The target is a DUF1508 domain-containing protein from unclassified Candidatus Gracilibacteria, and the sequence may be just one domain of it.

Target sequence: MYKFRVSLSESKYYYFVLFSETGKVVLNSALYRTLQAVRKAMVSVKYNSSDDLKFEKIESNEKYFFTLKAGNDQIIGTSENYDSLKEVEEAIEGFKTNVGNSEVEENFSDKGWFCK

The binder is an antibody Fv with a heavy chain (HC) and a light chain (LC), each numbered sequentially.

Starting design: VH: EVQLQQSGPELVQPGASVKISCKTSGYSLTSDYMHWVKQSHGKSLEWIGGIDADDGDTSYKQSFKDKATLTVDKSSSTAYMELNSLTSEDSAVYYCATDTWEYWGQGTLVTVSA VL: DILLTQSPAILSVSPGERVSFSCRASQSVQAFLHWFQQRINGSPRLLIEYASSLASGIPSRFSGSGSGTDFTLTINSVESEDIADYYCQQDYDDVYTFGSGTKLEIK

Folding the sequences together gives this model.
């Protein structure tokens, strides 16, 4: 089962990391200002992953990776680097097959609603 | 546990202003954003706007931009909504709610007398 | 603004029956649709987030389905404590809107 892990950075931005069933990183999210925004981003990942046009495969300096876009063309997240375009394509197919059946873990705490 | 405690009922005259408070308390996993919602008697809920308590940035539904002013006081963990130029159409219950809609205040009844 | 139309306005059922609430959006909201319960004199209570995810502390007899423009909230075995108004709410754009509501009555 794939798993999202939501975290809050020291700069007060929310982000998620999507992990495969073996614990490998599949997708690193963009940065989001609010908890609502990062939760919507995870929903958007699931919603857009069925559309091949939302994936962009990128080659740079013998590194291969992909990005996933929302319906508004903003990047939701970026994959890890792979050694070949074939590995990127395989990672995308594994992503599309498994992301619909994923869990969410929120790994952060808050100092009350309005921190003092 | 997050709790949102709103100020008590208000009975006011037309043309006046009212300032409703929403005091937060408790340890929870939540964001620094607060929504405000209006519910007229026997009617549905209507989003007024929201405020990011960290930087004070606000957003409003267009119909409420000249009616409502949202502020926060971080030192007291309290969000405020001021409603101006009150008419009978402003008589409603007003709620504060957290960013993800999980926690709501108990509501504040505002009654604008004839 | 995105209009949410709920039907019917009133549902009247016996305890233990299965009941479904309908919410239709005037345009696609993808999966960004929430359901709330509001008991008399109470605050709204989040039941279902993002069309189908059960909110924390909500009994498993509640479920949600749908995407795009058509959404359904279901209670698979109604209990007397479920007497309330039910609202859908879209979270797709920056101007949040709520449906007109469906009142659940128990015969």
């Amino acid at each position: 089962m794939y798993k999202f892990r939501v975290s809050l950075s020291e700069s007060k931005y929310y982000y998620f990391v999507l992990f495969s069933e073996t614990g490998k990183v599949v997708l690193n999210s963009a940065l989001y200002r609010t908890l609502q925004a990062v939760r919507k981003a995870m929903v958007s990942v699931k919603y857009n992953s069925s559309d091949d046009l939302k994936f962009e495969k990128i080659e740079s300096n013998e590194k291969y990776f992909f990005t996933l876009k929302a319906g508004n063309d903003q990047i939701i997240g970026t994959s890890e680097n792979y050694d070949s375009l074939k590995e990127v394509e395989e990672a995308i197919e594994g992503f599309k097959t498994n992301v619909g059946n994923s869990e969410v873990e929120e790994n952060f705490s808050d100092k009350g609603w309005f921190c003092k | 546990e997050v709790q949102l405690q709103q100020s008590g009922p208000e009975l006011v005259q037309p043309g006046a202003s009212v300032k409703i408070s929403c005091k937060t308390s408790g340890y929870s996993l939540t964001s620094d954003y607060m929504h405000w919602v209006k519910q007229s008697h026997g009617k549905s809920l209507e989003w007024i706007g929201g405020i990011d308590a960290d930087d004070g940035d606000t957003s409003y539904k267009q119909s409420f931009k000249d009616k409502a002013t949202l502020t926060v006081d971080k030192s007291s963990s309290t969000a405020y909504m001021e409603l101006n130029s009150l008419t009978s159409e402003d008589s409603a219950v007003y709620y504060c709610a957290t960013d993800t809609w999980e926690y709501w205040g108990q509501g504040t009844l505002v009654t604008v007398s004839a | 603004d995105i209009l949410l139309t709920q039907s019917p306005a009133i549902l009247s059922v016996s305890p233990g029956e299965r009941v479904s609430f309908s919410c239709r959006a005037s345009q696609s909201v993808q999966a960004f649709l929430h359901w709330f319960q509001q008991r008399i004199n109470g605050s709204p209570r989040l039941l279902i987030e993002y069309a189908s995810s059960l909110a924390s502390g909500i009994p498993s007899r509640f479920s949600g389905s749908g995407s795009g423009t058509d959404f359904t909230l279901t209670i698979n075995s109604v209990e007397s404590e479920d007497i309330a108004d039910y609202y859908c709410q879209q979270d797709y754009d920056d101007v949040y809107t709520f449906g007109s509501g469906t009142k659940l009555e128990i015969k």

The site includes a helical stretch from Leu35 to Asn48, the adjoining Arg33 and Thr34, the strand residues Lys12 and Tyr14, and a loop from Phe108 to Phe114. Residues without an HC or LC label belong to the target.

Every structure and effect on binding described here comes from computation, not experiment. Each design is compared with the baseline, the best design so far.

## Design 1

How do HC Ser31 to Tyr, LC Ala31 to Asn and LC Asp93 to Thr affect the binder?

Result: It is predicted to underperform the baseline badly. No reliable pose emerges. HC Ser31 sits against Tyr14 and Leu35 in the baseline, while the two LC residues only graze the target. A bulky ring may fit poorly here, but no replacement is tested alone.

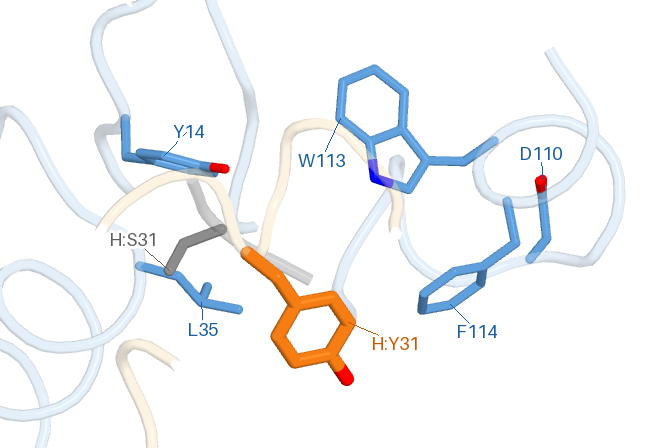
HC Ser31 to Tyr near Tyr14 and Leu35, with the old side chain gray, the new one orange and target residues blue. The close-ups each come from a single predicted structure, whose polar contacts are dashed; only those that persist from model to model count as bonds in the text.

## Design 2

Where does a design with HC Asp99 to Asn and LC Gln30 to Gly land?

Result: Far below the baseline in the prediction, with no dependable pose. HC Asp99, in CDR-H3, normally hydrogen-bonds to the backbone of Leu35 and Gln36. A carboxylate suits the exposed backbone amides at the start of a helix, so neutral Asn may be a poor substitute. Glycine also removes the side chain that meets Tyr47.

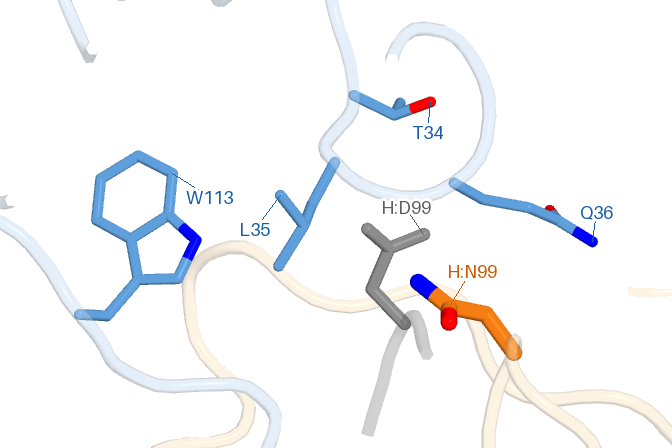
HC Asp99 to Asn beside Leu35 and Gln36.

## Design 3

Which way does binding move with HC Thr30 to Tyr, LC Gln30 to Trp and LC Asp91 to Gln?

Result: Sharply downward, the model predicts. The pose is too uncertain to read. Two large rings arrive at once, and LC Asp91 gives up the charge behind its salt bridge with Lys40. Any of these could contribute.

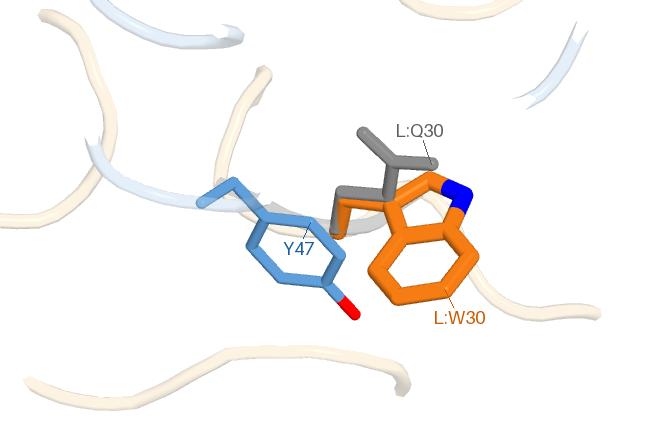
LC Gln30 to Trp near Tyr47, with the variant overlaid on the earlier pose.

## Design 4

What do HC Thr30 to Ser and HC Met34 to Ile do to affinity?

Result: No discernible effect is predicted. HC Ser30 loses contacts that were already faint, and HC Ile34 keeps Phe114 but leaves Trp113. A new contact between HC Tyr27 and Asp110 may offset some losses. The baseline stays.

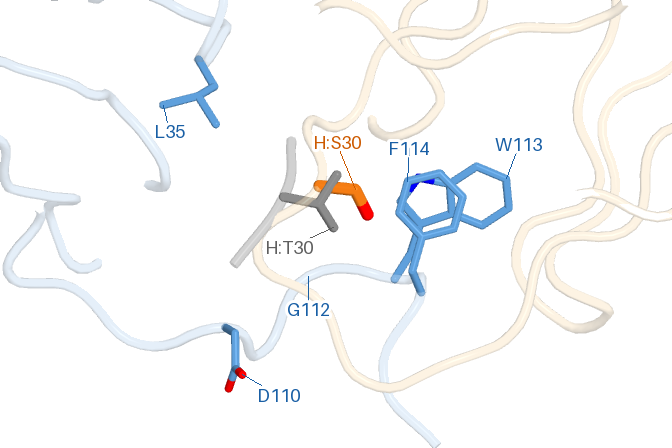
HC Thr30 to Ser near Leu35 and Asp110.

## Design 5

How does the binder fare with HC Leu29 to Lys, HC Thr30 to Ser and HC Trp101 to Leu?

Result: It probably matches the baseline, which is kept. HC Lys29 rests against Phe108 as leucine did, plausibly through its long hydrocarbon stem. The other two positions had little contact to lose.

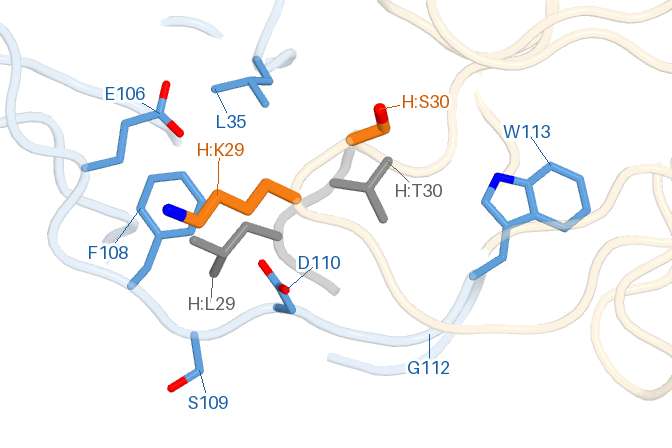
HC Leu29 to Lys and HC Thr30 to Ser near Phe108 and Leu35.

## Design 6

Where do HC Gly26 to Leu and HC Asp54 to Glu place the design?

Result: On par in the model, so the baseline stands. HC position 26 makes no lasting contact either way. HC Glu54 lies against Arg33 but loses aspartate's salt bridges to Lys12 and Arg33, suggesting that these are dispensable here.

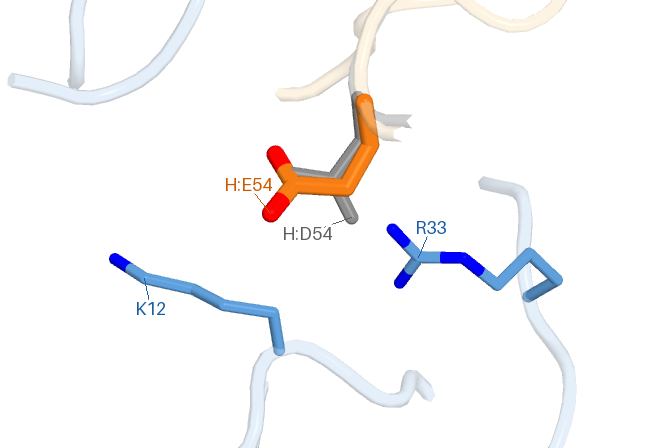
HC Asp54 to Glu beside Lys12 and Arg33.

## Design 7

In which direction do HC Ser31 to Thr and LC Tyr96 to Leu move binding?

Result: Upward, by prediction, and both enter the baseline. Neither new residue holds a steady contact: HC position 31 leaves Tyr14 and Leu35, and LC position 96 loses its hydrogen bond to Gln36. The pose shifts, however, and LC Tyr50 now bonds to Gln36. The gain may come from this reseating.

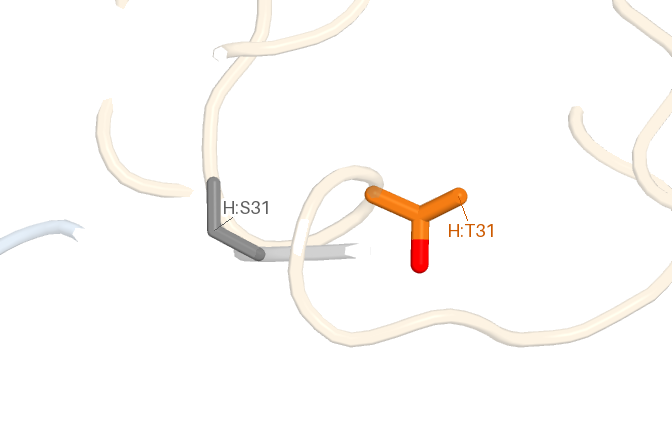
HC Ser31 to Thr, with the old binder overlaid on the new pose and no target residue close enough to draw.

## Design 8

How does affinity respond to HC Leu29 to Phe, HC Tyr33 to Trp and LC Phe32 to Thr?

Result: Predicted affinity decreases. HC Phe29 leaves Phe108, HC Trp33 stays on Thr34, and LC Thr32 keeps Lys40 but not Val43 or Ser44. The pose also shifts, costing HC Asp99 its bond to the Leu35 backbone, which may matter more than the local changes.

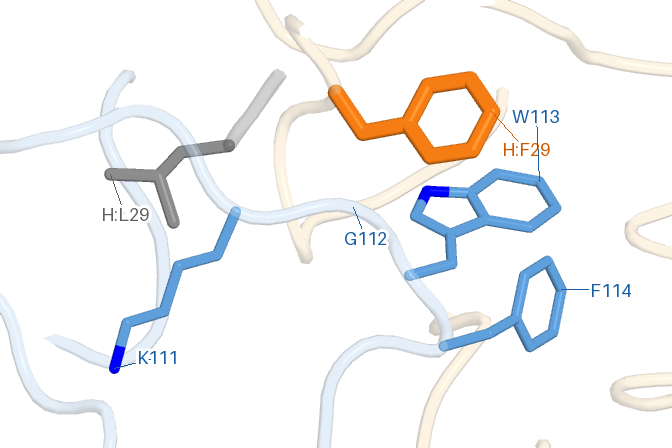
HC Leu29 to Phe near Trp113 and Phe114, with the old binder overlaid on the new pose.

## Design 9

How does a binder with HC Thr30 to Ser and LC Tyr50 to Asn compare?

Result: It is expected to underperform the baseline by a wide margin. LC Tyr50, in CDR-L2, bonds to Gln36 and covers Lys40 and Val43, whereas the shorter Asn retains only Val43. Since HC Ser30 was tolerated in Designs 4 and 5, the missing ring is the likelier cause.

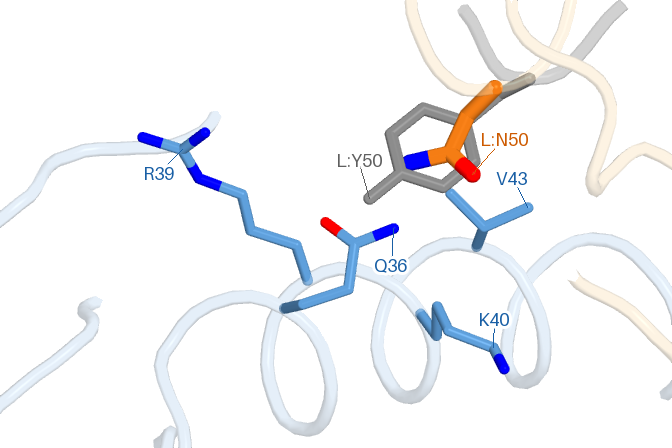
LC Tyr50 to Asn facing Gln36, Lys40 and Val43.

## Design 10

Where does the combination of HC Tyr27 to Ile and LC Asp91 to Arg fall?

Result: Far below the baseline, as computed, without a trustworthy pose. LC Asp91 normally engages Gln36 and Lys40, and a long, positive arginine could crowd the first and repel the second. The ring that meets Asp110 from HC position 27 is also removed.

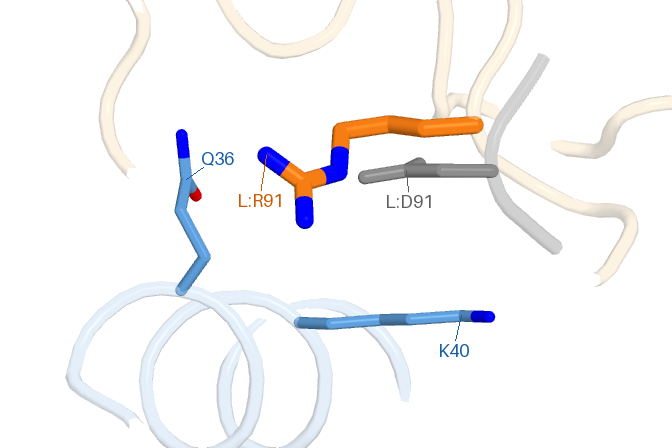
LC Asp91 to Arg beside Gln36 and Lys40.

## Design 11

Which way do HC Leu29 to Glu, HC Asp55 to Asn and LC Tyr50 to Trp take binding?

Result: Upward in the model, and all three are carried forward. LC Trp50 gives up tyrosine's hydrogen bond but spreads across Gln36, Arg39, Lys40 and Val43. HC Glu29 only brushes Phe108, and HC Asn55 loses the salt bridge to Arg33. The pose shifts, and HC Asp32 bonds to the Trp113 backbone. Broader coverage of the helix is a plausible, though unisolated, source of the gain.

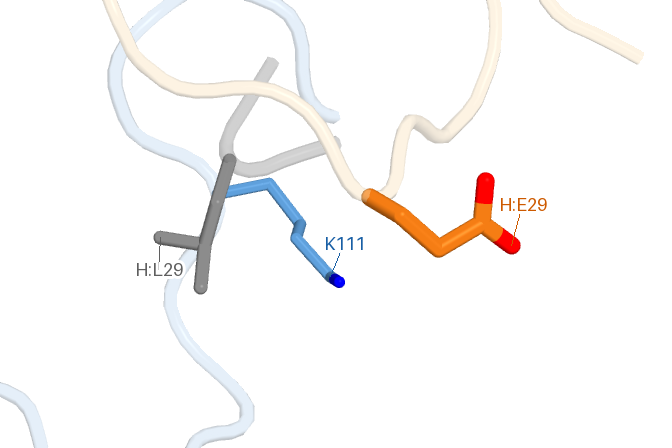
HC Leu29 to Glu near Lys111, with the old binder overlaid on the new pose.

## Design 12

What is the effect on affinity of HC Tyr33 to Phe, HC Asp52 to His and HC Asn55 to Glu?

Result: Nothing discernible is predicted, and none is kept. HC Phe33 still meets Thr34, and HC Glu55 remains marginal. HC His52 trades a salt bridge with Arg33 for hydrogen bonds, while HC Asp57 forms a new bridge to it. Arg33 seems to accept several arrangements of partners.

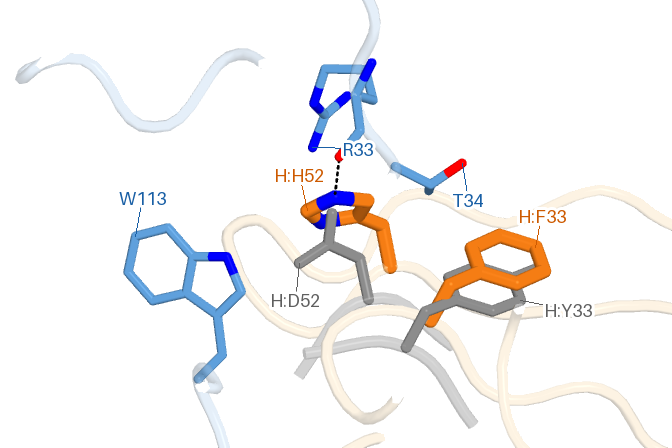
HC Asp52 to His and HC Tyr33 to Phe beside Arg33 and Thr34.

## Design 13

How does the binder perform with HC Ser28 to Thr, HC Thr100 to Ser and LC Gln30 to Ser?

Result: It probably underperforms the baseline. Without threonine's methyl group, HC Ser100 leaves Leu35 and only skims Gln36. HC Thr28 stays peripheral, and LC Ser30 still meets Tyr47. Looser packing, together with the loss of the bond from HC Asp32 to Trp113, may explain the decline.

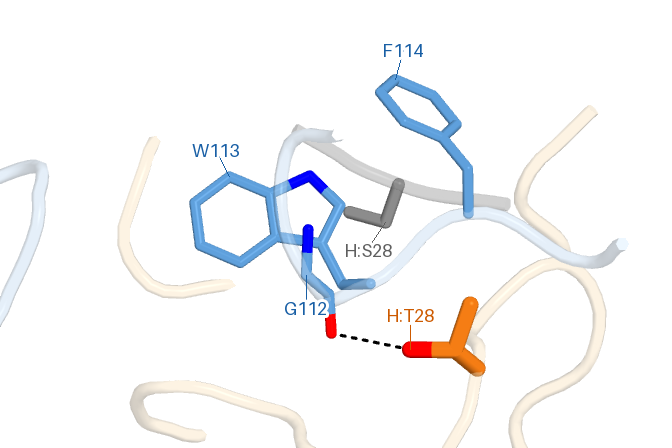
HC Ser28 to Thr near Gly112 and Phe114, with the old binder overlaid on the new pose.

## Design 14

Where does a design with HC Thr31 to Phe and LC Asp91 to Gln rank?

Result: On par by prediction, leaving the baseline unchanged. HC Phe31 settles against Phe114, but HC Asp32 loses its bond to Trp113. LC Gln91 preserves the hydrogen bonds to Gln36 and Lys40, so a negative charge appears optional there in this setting.

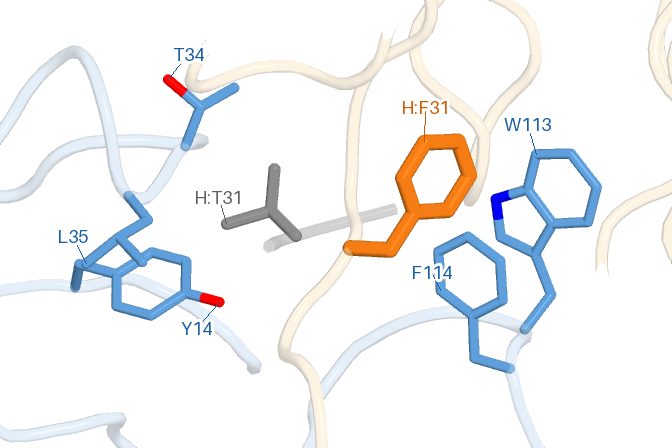
HC Thr31 to Phe near Tyr14 and Phe114.

## Design 15

Where does binding head with HC Asn55 to Asp, HC Asp99 to Leu and LC Phe32 to Leu?

Result: Steeply downward in the prediction, with no credible pose. HC Asp55 merely restores a starting residue, and LC Leu32 shrinks a side chain lying along the helix. HC Leu99 is the main suspect, because its side chain cannot accept hydrogen bonds from the Leu35 and Gln36 backbone.

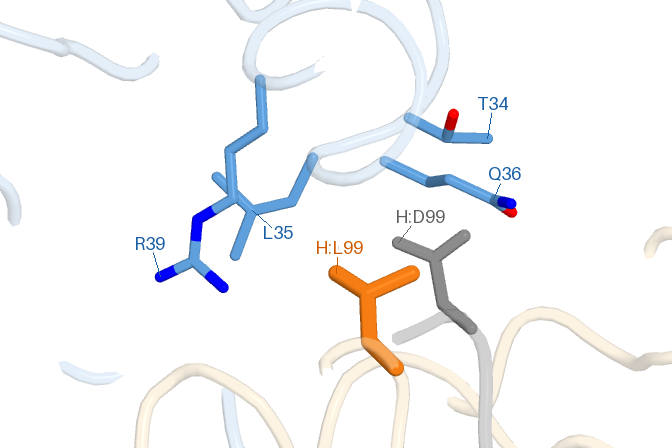
HC Asp99 to Leu beside Leu35 and Gln36.

## Design 16

What happens to affinity with LC Gln30 to Tyr and LC Asp91 to His?

Result: Modelled affinity decreases. LC Tyr30 keeps the Tyr47 contact. LC His91 retains its backbone bond to Lys40 but stops hydrogen-bonding to Gln36, which LC His34 takes up instead. The exchange may be unequal, though the contacts do not settle the cause.

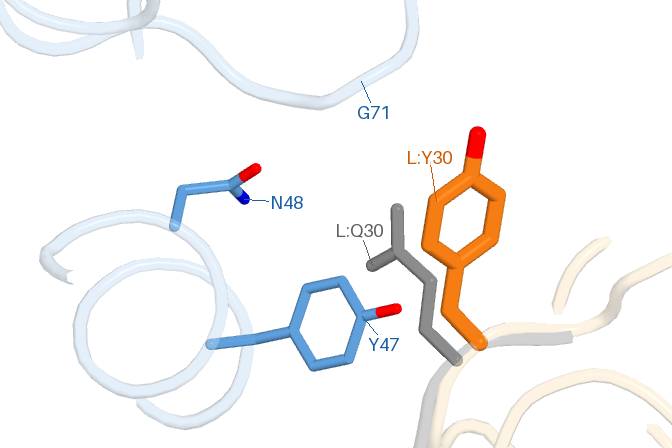
LC Gln30 to Tyr near Tyr47 and Asn48.

## Design 17

How does the binder measure up with HC Thr31 to Ser and LC Phe32 to Ile?

Result: It probably outperforms the baseline, and both replacements are kept. HC Ser31 nestles against Tyr14 and Thr34, where threonine only grazed Lys111 and Phe114. LC Ile32 holds Lys40 while releasing Val43 and Ser44. Meanwhile, LC Gln30 bonds to Asn48, LC His34 bonds to Gln36, and HC Met34 meets Trp113. The smaller side chains may let their neighbors fit better.

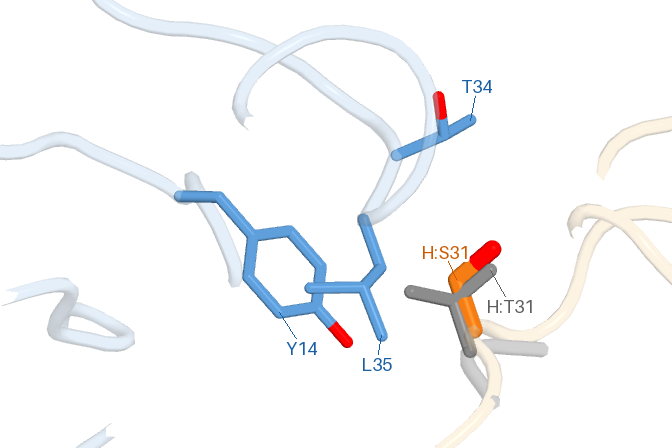
HC Thr31 to Ser near Tyr14, Thr34 and Leu35.

## Design 18

Where do HC Ser28 to Thr and HC Ser31 to Phe leave the design?

Result: Below the baseline, as modelled. HC Thr28 makes only glancing contacts, and HC Phe31 swaps Tyr14 and Thr34 for Phe114. HC Thr24 and HC Met34 lose Trp113, and HC Thr100 loses Leu35. The new contact apparently fails to repay these losses, though either replacement could be responsible.

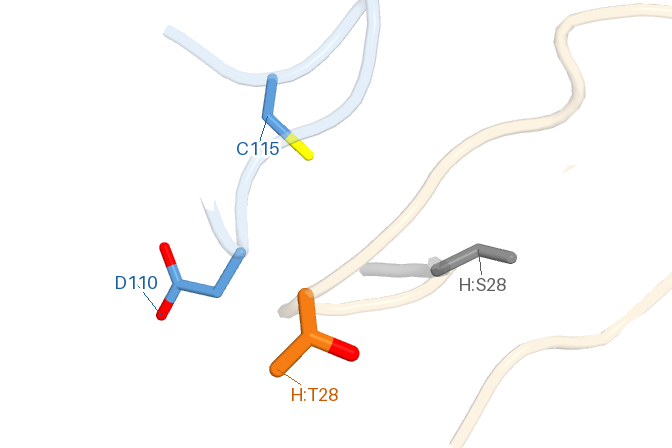
HC Ser28 to Thr near Asp110 and Cys115, with the old binder overlaid on the new pose.

## What the predictions favor

Design 17 is the best overall, with a confidently modelled interface and a predicted ranking far above the start. It carries HC Glu29, HC Asn55, LC Ile32, LC Trp50 and LC Leu96, with HC position 31 back at serine.

Final design: VH: EVQLQQSGPELVQPGASVKISCKTSGYSETSDYMHWVKQSHGKSLEWIGGIDADNGDTSYKQSFKDKATLTVDKSSSTAYMELNSLTSEDSAVYYCATDTWEYWGQGTLVTVSA VL: DILLTQSPAILSVSPGERVSFSCRASQSVQAILHWFQQRINGSPRLLIEWASSLASGIPSRFSGSGSGTDFTLTINSVESEDIADYYCQQDYDDVLTFGSGTKLEIK

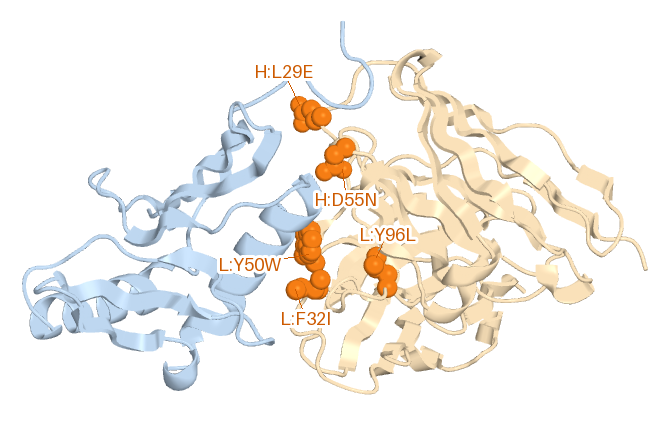
The final complex, with the target pale blue, the binder pale orange and side chains that differ from the start as orange spheres.

Because replacements come in groups, lessons about single positions are inferences. Along the target helix, the predictions favor HC Asp99 bonding to the Leu35 and Gln36 backbone, HC Thr100 against Leu35, and a broad aromatic at LC position 50. They also favor a compact hydrogen-bonding residue, Asp or perhaps Gln, at LC position 91, Ile at LC position 32, and LC Gln30 reaching Tyr47 and Asn48.

Elsewhere, the favored design has a small HC Ser31 against Tyr14 and Thr34. HC Thr24, Met34, Ala53, Val72 and Ala79 surround the target's Trp113, while HC Asp32 bonds to its backbone. Acidic residues at HC positions 52 and 54 complement Arg33 and Lys12, although individual salt bridges there seem replaceable.

The predictions argue against replacing HC Asp99, shrinking LC position 50 to Asn, or putting Arg or His at LC position 91. More tentatively, they discourage Thr at HC position 28 and bulky rings at HC position 31 or LC position 30.